The target was a glyoxalase/bleomycin resistance protein/dioxygenase from Anaeromyxobacter.

Target sequence: MLGNRHFTAMLPVTDVARARKFYEEKLGLHATRTLDNGDVLFQGDGGEFALYPREAPPKSDHTAMSWEVPDVRAEVKDLRARGVQFEEYPQLKTKEGVAEVGNETCAWFKDPDGNILCIHHHA

Starting nanobody, numbered sequentially along the chain: QVQLQESGGGLVQAGGSLRLSCAASGNIFSSYLMGWYRQAPGKEREFVAGIYLSDTLYADSVKGRFTISRDNAKNTVYLQMNSLKPEDTAVYYCAALRIATMEYYWGQGTQVTVSS

Structure prediction before any mutation:
């Protein structure tokens, strides 16, 4: 039964080495394996995903991955210090990259390939 | 899947008014930012107005002339457009945005034409 199996989310990138550098150096993740086909796996308590090479960058405008964090504003500050730039969405009234919407505090940024990433806190 | 149906578009003289309606399937207002966007021929789709819970937001080009509102019992969003100008001519789209995922659901659009 698949419910008893580990699964891996697959995240497309055009340059695996460049993307790995972003996730490790900017986000503080640690790659756990490099597979024979060149995919780079990140496994941890927060989840499991792999970077895989694709010729064209992703074209979707939706969030590819999200982290629940205890304090979004503190995380934004730390990530900015590492060089992450946060998106501004006027329709969400973001201030310095942070939106307060209902019971959610959210902030969005992109990896080097344009995958949209989110950090959030649900009160 | 969220489904949105716009109505209320048409031809109006400059200085006139129209009210657009957007009927939505299901109870999406607590989970979605509802909004109106417009697209003139040869131009990109642009934000017009949005509403989430009690908060509203307007593009600068329509502030003071357009009012977004909703009726939660009817699951319907409205755009009251006053003091219309020829440059307001566009196809108007209703949209529902699921905030955390940034997923948009679009209506089919309704034509608004403002004649001089």
């Amino acid at each position: 039964m698949l419910g008893n199996r580990h699964f891996t989310a697959m995240l497309p990138v055009t340059d695996v080495a460049r993307a790995r550098k972003f996730y490790e150096e900017k986000l503080g993740l640690h790659a756990t394996r490099t597979l024979d086909n060149g995919d780079v796996l990140f496994q941890g308590d927060g989840g499991e995903f792999a970077l895989y090479p694709r010729e064209a960058p992703p074209k979707s405008d939706h969030t590819a991955m999200s982290w629940e964090v205890p304090d979004v504003r503190a995380e934004v500050k730390d990530l900015r210090a590492r060089g992450v730039q946060f998106e501004e969405y006027p329709q969400l009234k973001t201030k310095e990259g942070v939106a307060e919407v209902g019971n959610e505090t959210c902030a969005w940024f992109k990896d080097p390939d344009g995958n949209i990433l989110c950090i959030h806190h649900h009160a | 899947q969220v489904q949105l149906q716009e109505s209320g578009g048409g031809l109006v003289q400059a200085g006139g008014s129209l009210r657009l309606s957007c009927a939505a399937s299901g109870n999406i207002f607590s989970s979605y930012l509802m909004g109106w966007y417009r697209q003139a021929p040869g131009k990109e789709r642009e934000f017009v107005a949005g509403i989430y819970l009690s908060d509203t937001l307007y593009a600068d080009s329509v502030k003071g002339r357009f009012t977004i509102s909703r009726d939660n019992a009817k699951n319907t969003v409205y755009l009251q457009m006053n003091s219309l100008k020829p440059e307001d001519t566009a196809v108007y789209y209703c949209a529902a945005l699921r905030i955390a995922t940034m997923e948009y659901y679009w209506g089919q659009g309704t034509q608004v034409t403002v004649s001089s």

Every structure and binding outcome here came from computation, not measurement.

We began with I99N and Y104D in the binder's CDR3. The starting design had no reliable pose, so neither old residue had contacts we could name. The predicted effect was weaker binding. The variant's placement was also uncertain, leaving the cause open.

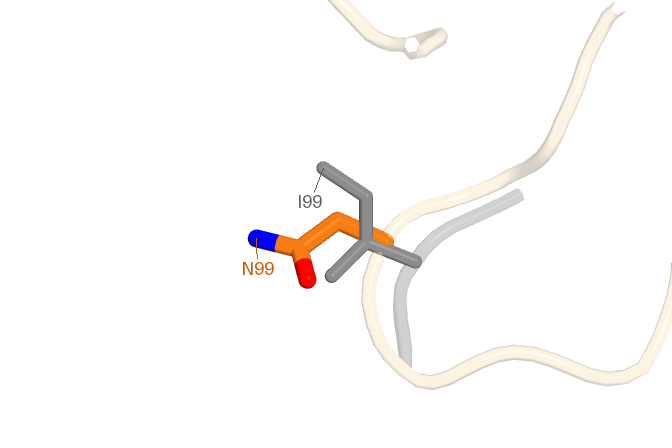
I99N is shown with no target residue near enough to draw; in the close-ups, old side chains are gray, new ones orange and target residues blue. The close-ups each come from a single predicted structure, whose polar contacts are dashed; the discussion ignores those that don't recur across predictions.

Next came L53T and L57D, replacing two CDR2 leucines whose partners were likewise unknown. This binder was a weaker predicted hit than the starting design. No trustworthy pose emerged to explain why.

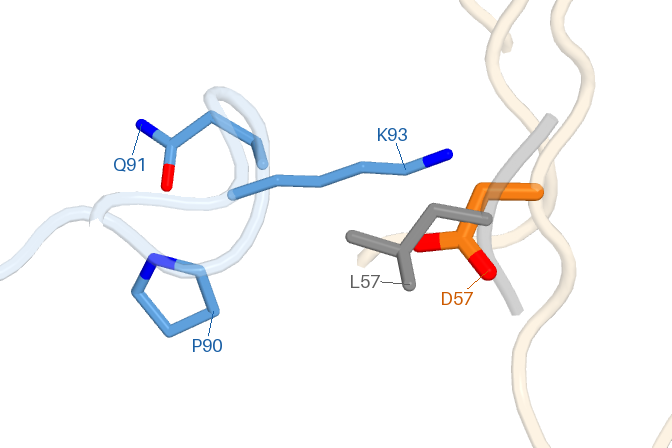
L57D is shown with the target's Pro90, Gln91 and Lys93.

L33F in CDR1 and T101I in CDR3 also changed residues without established contacts. In this variant, the modelled hold on the target was weaker. Its position remained unresolved, and we kept the starting sequence.

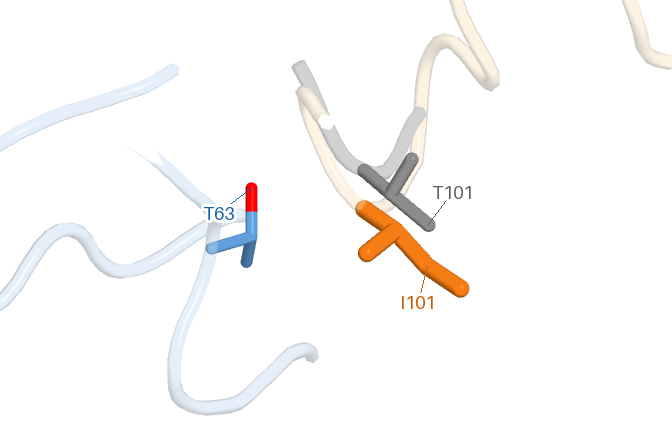
T101I is shown beside the target's Thr63.

Y52K and D55T took us back to CDR2, where we could assign no partners to Tyr52 or Asp55. The predicted consequence was greatly strengthened binding, and this became the working design.

Now we had a credible interface. Lys52 lay against the target's Val101, hydrogen-bonded to Asn103 and formed a salt bridge with Glu104. Thr55 also touched Val101 and bonded to the backbone of Gly102. Adding a positive charge and removing a negative one plausibly suited this acidic neighborhood, though we could not divide the credit.

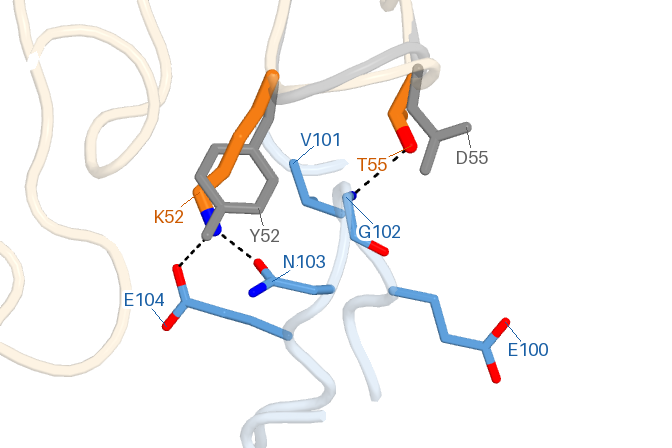
Y52K and D55T are shown along the target's Glu100 to Glu104.

We then tried L33I with E103G. The binder's Leu33 had rested on the target's Val101, and its Glu103 on His62. The pair yielded a binder predicted to grip far less firmly than the working design. The pose became unreliable; altered branching at 33 or a floppier CDR3 could have been responsible.

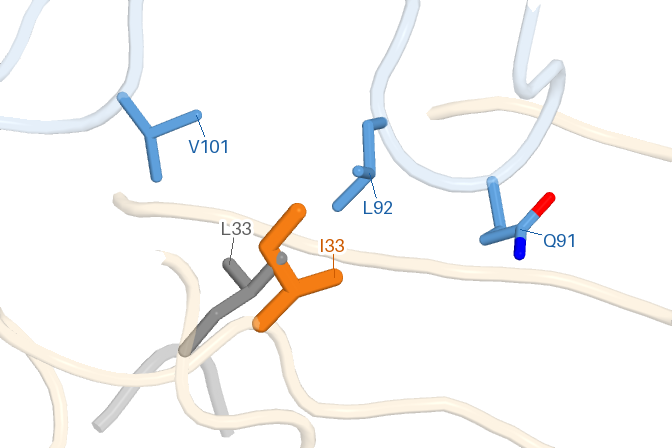
L33I is shown with the target's Gln91, Leu92 and Val101.

Y58W changed a CDR2 residue whose backbone hydrogen-bonded to the target's Lys93. Predicted affinity was roughly maintained, and we kept the tyrosine. Tryptophan made the same bond, which presumably needed no particular side chain. The binder's Lys63 no longer sat near the like-charged Lys93, without evident benefit.

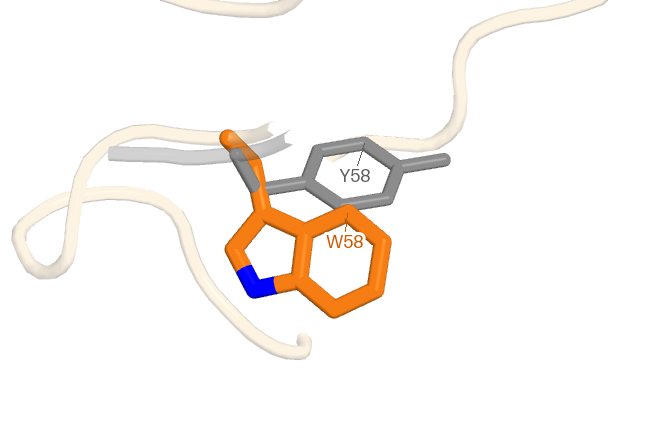
Y58W is shown with no target residue in drawing range.

With L33Y we revisited the leucine touching the target's Val101. The expected effect was that binding got stronger, and Tyr33 entered the working design. Its ring kept Val101, reached Gln91 and Leu92, and came with a hydrogen bond to the Gln91 backbone. A larger side chain with a polar tip apparently bridged the target's helix and strand, outweighing the loss of contact between the binder's Leu57 and Val101.

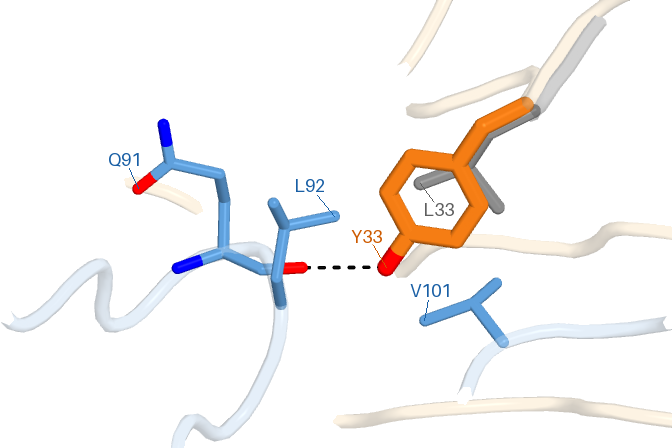
L33Y is shown among the target's Gln91, Leu92 and Val101.

T101P altered a CDR3 residue whose backbone bonded to the target's Thr63, including a main-chain-to-main-chain link. The proline binder was a far weaker predicted hit than the working design. It had no dependable pose. Proline lacks an amide hydrogen and restricts the backbone, so it probably disrupted that pairing.

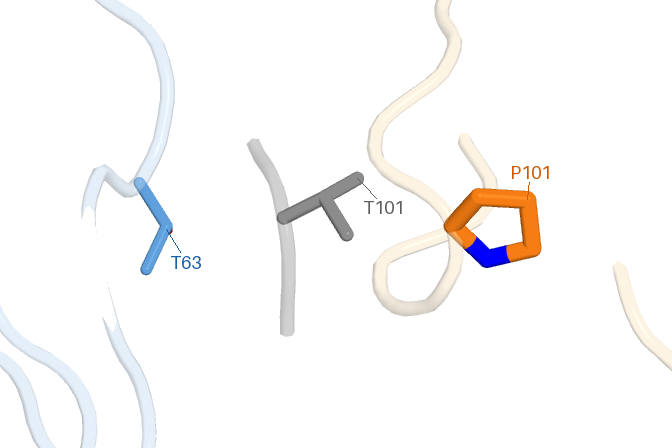
T101P is shown next to the target's Thr63.

Then came K52I with T101A. Lys52 had engaged the target's Val101, Asn103 and Glu104, while the binder's Thr101 paired with Thr63. In this variant, the computed hold was much weaker.

Alanine preserved the backbone bonds, but Ile52 kept only the contact with Val101. The binder's Thr55 also lost Val101 and Gly102, and its Tyr37 lost Gln91. That suggested a loss of polar anchoring around CDR2, although alanine might have contributed.

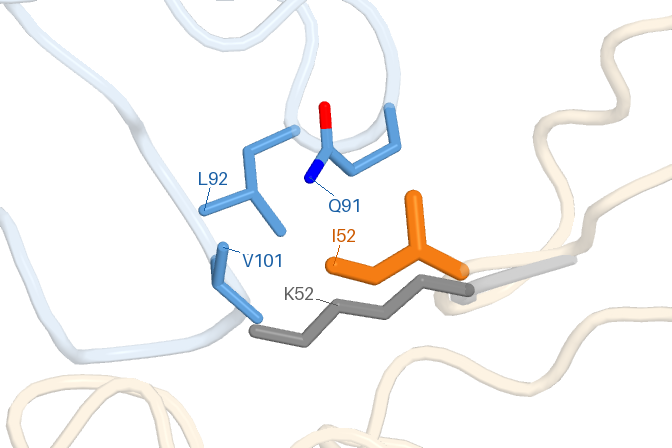
K52I is shown with the target's Gln91, Leu92 and Val101.

L53R and L57M replaced leucines lying against the target's Gly102 and Asn103, and its Leu92 and Lys93, respectively. The expected consequence was weakened binding. Both new residues kept those partners, and Met57 added Val101, but the binder's Ile99 lost Leu92. Perhaps the longer side chains shifted the fit.

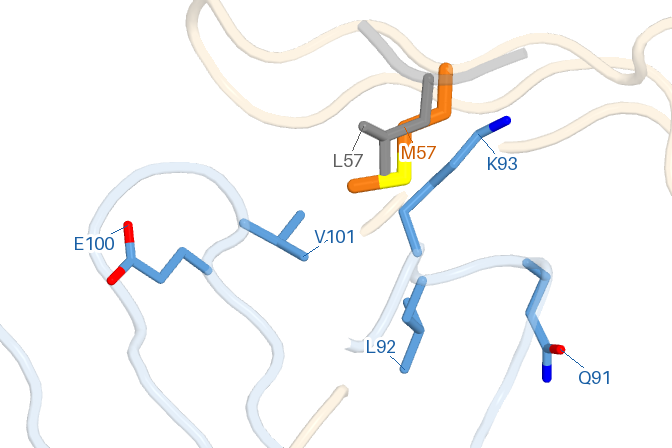
L57M is shown near the target's Leu92, Lys93 and Val101.

L57I made a subtler change to the leucine on the target's Leu92 and Lys93. It yielded a binder predicted to grip about as firmly as the working design, and was not adopted. Isoleucine covered the same residues, which probably explained the tolerance, though the binder's Tyr58 lost its bond to Lys93.

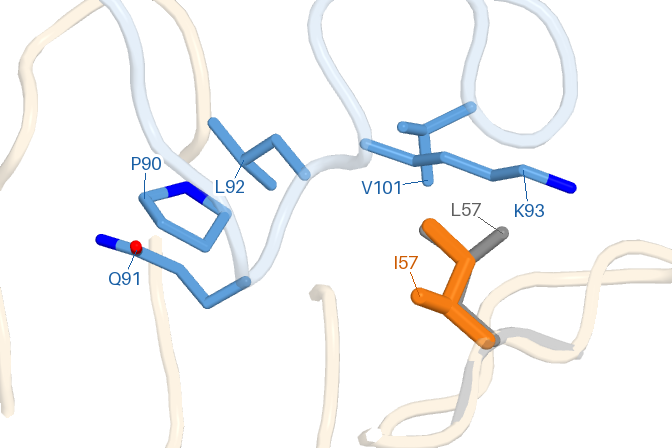
L57I is shown with the target's Pro90 to Lys93 and Val101.

A100G and E103A both trimmed CDR3. Ala100 had touched the target's His120 and bonded through its backbone to Thr63 and Trp108, whereas the binder's Glu103 only grazed His62. Predicted affinity worsened sharply. No reliable pose remained. Glycine may have cost both packing and loop rigidity, but the two mutations were not separated.

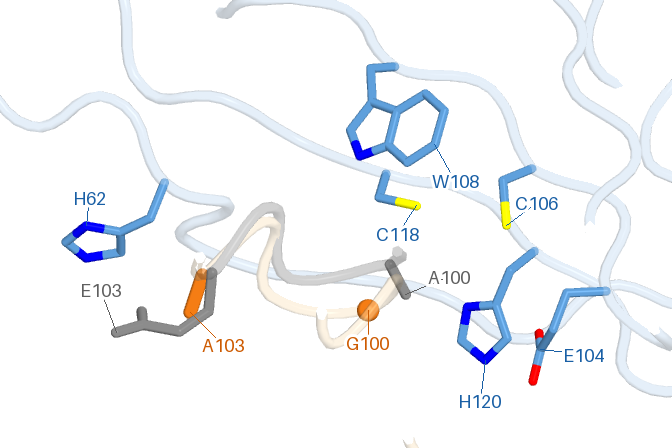
A100G and E103A are shown near the target's His62, Trp108 and His120.

We next paired Y33F with E103L. Tyr33 had contacted the target's Gln91, Leu92 and Val101, and the binder's Glu103 had brushed His62. The predicted effect was weaker binding. Phe33 kept the two hydrophobic partners but lost Gln91, hydrogen bond included, while Leu103 still hardly reached His62. The missing hydroxyl was the natural suspect, though unproven.

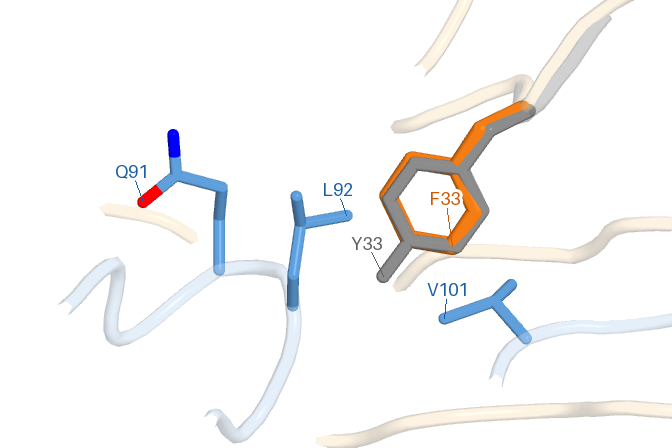
Y33F is shown with the target's Gln91, Leu92 and Val101.

K52R and E103D preserved the charges of the lysine facing the target's Val101, Asn103 and Glu104, and of the glutamate skimming His62. This binder was a weaker predicted hit than the working design. Both replacements kept the same interactions, so the contacts did not explain the decline.

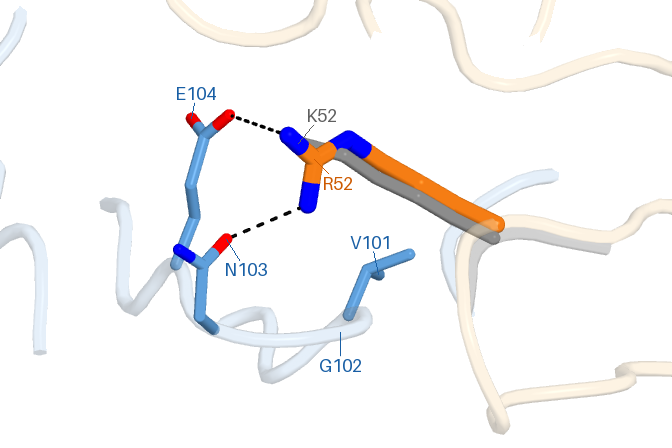
K52R is shown along the target's Val101 to Glu104.

T101I and M102S changed neighbors in CDR3: the threonine paired with the target's Thr63, and a methionine resting on Tyr89 and Trp108. In this variant, the modelled hold was far weaker. The pose was no longer credible. Small, polar serine probably could not replace methionine against those aromatic rings, though isoleucine might also have interfered.

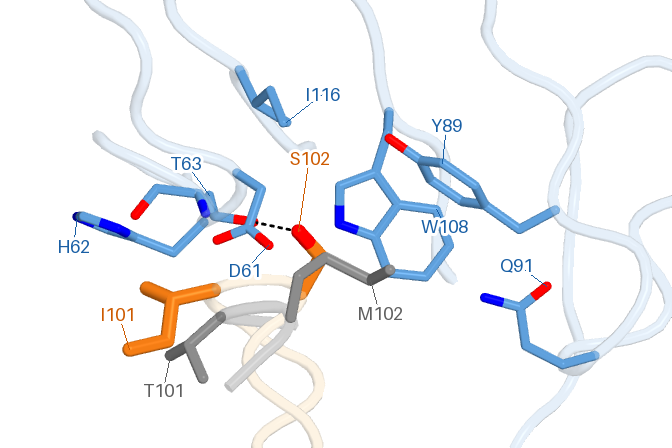
T101I and M102S are shown near the target's Thr63, Tyr89 and Trp108.

I99L concerned a CDR3 isoleucine nestled among the target's Leu92, Val101, Glu104, Cys106 and Trp108. The predicted consequence was essentially preserved binding, so the working design stood. Leucine gave up Cys106 and Trp108 but kept the rest, suggesting that either hydrophobic shape could serve.

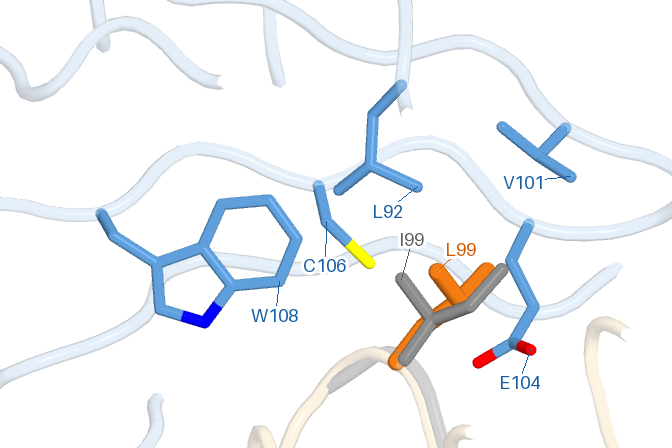
I99L is shown among the target's Leu92, Val101, Glu104, Cys106 and Trp108.

I99L was then combined with A100V, changing that same isoleucine and the alanine that touched the target's His120 and bonded to Thr63 and Trp108. This yielded a binder predicted to grip more firmly, and both mutations were carried forward.

Leu99 sat as it had alone. Val100 kept the backbone bonds and His120, and added Cys118. Since I99L by itself had been neutral, valine probably supplied the gain by filling space against the target's strands. The binder's Lys52 lost its salt bridge to Glu104, so that bridge was apparently dispensable.

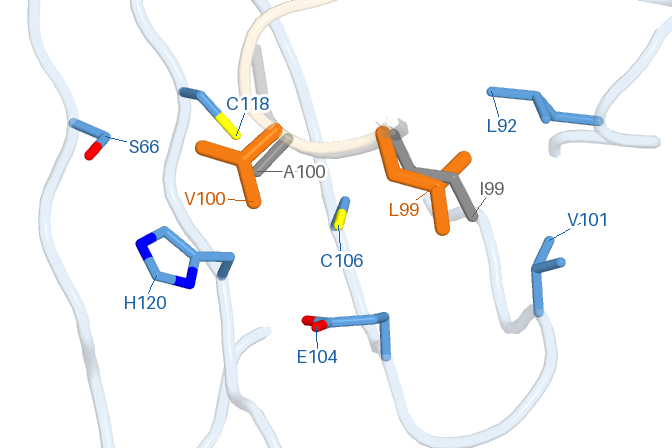
I99L and A100V are shown with target residues including Leu92, Val101, Cys118 and His120.

T55D and L99I restored two starting residues. Thr55 had touched the target's Val101 and bonded to Gly102, and Leu99 had contacted Leu92, Val101 and Glu104. Predicted affinity worsened.

Asp55 kept the bond and leaned on Gly102, but lost Val101. Ile99 exchanged Glu104 for Cys106 and Trp108. Because isoleucine and leucine had been comparable earlier, aspartate was the likelier cause, lacking threonine's methyl group and bringing negative charge to an acidic region.

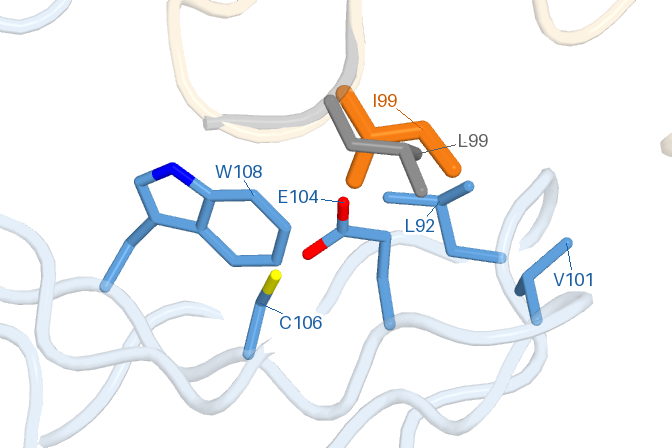
L99I is shown with the target's Leu92, Val101, Glu104, Cys106 and Trp108.

Y58E returned to the tyrosine whose backbone bonded to the target's Lys93. Binding was predicted to get neither stronger nor weaker, and tyrosine stayed. Glutamate kept the bond but formed no salt bridge, again suggesting that this side chain mattered little.

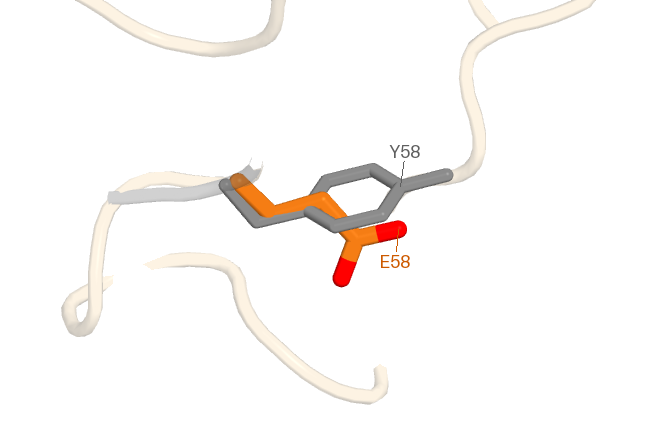
Y58E is shown with no target residue close enough to draw.

The best design overall therefore carried L33Y, Y52K, D55T, I99L and A100V. It had a confidently modelled interface and far stronger predicted binding than the start.

Final sequence: QVQLQESGGGLVQAGGSLRLSCAASGNIFSSYYMGWYRQAPGKEREFVAGIKLSTTLYADSVKGRFTISRDNAKNTVYLQMNSLKPEDTAVYYCAALRLVTMEYYWGQGTQVTVSS

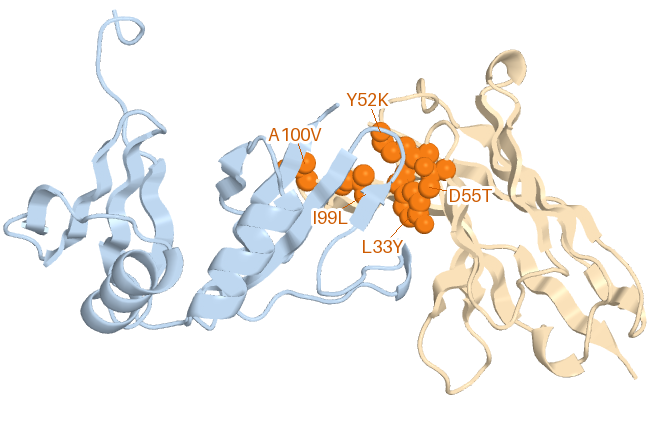
The final complex is shown with the target in pale blue, the binder in pale orange and the side chains changed from the start as orange spheres.

So what did this target want? Around its Val101, the predictions favored a mixture of packing and hydrogen bonding from the binder: tyrosine at 33 reaching the Gln91 backbone, lysine at 52 meeting Asn103, and threonine at 55 meeting Gly102. Leucines at 53 and 57 flanked these, with isoleucine tolerated at 57. The binder's framework helped too, with Tyr37 and Phe47 against Gln91 and Asp60 forming a salt bridge with Lys93.

In CDR3, the predictions favored leucine or isoleucine at 99, valine at 100 against the target's Cys118 and His120, a backbone at 101 able to pair with Thr63, and methionine at 102 against Tyr89 and Trp108. The binder's Tyr104 added a hydrogen bond to Gln91, while position 58 accepted quite different side chains.

The clearest thing to avoid was proline at binder position 101. On the less direct evidence of paired mutations, the predictions also disfavored phenylalanine or isoleucine at 33, isoleucine or arginine at 52, aspartate at 55, glycine at 100 and serine at 102. Every variant that replaced the binder's Glu103 also fared worse, so its slight contact was no assurance that it could be changed freely.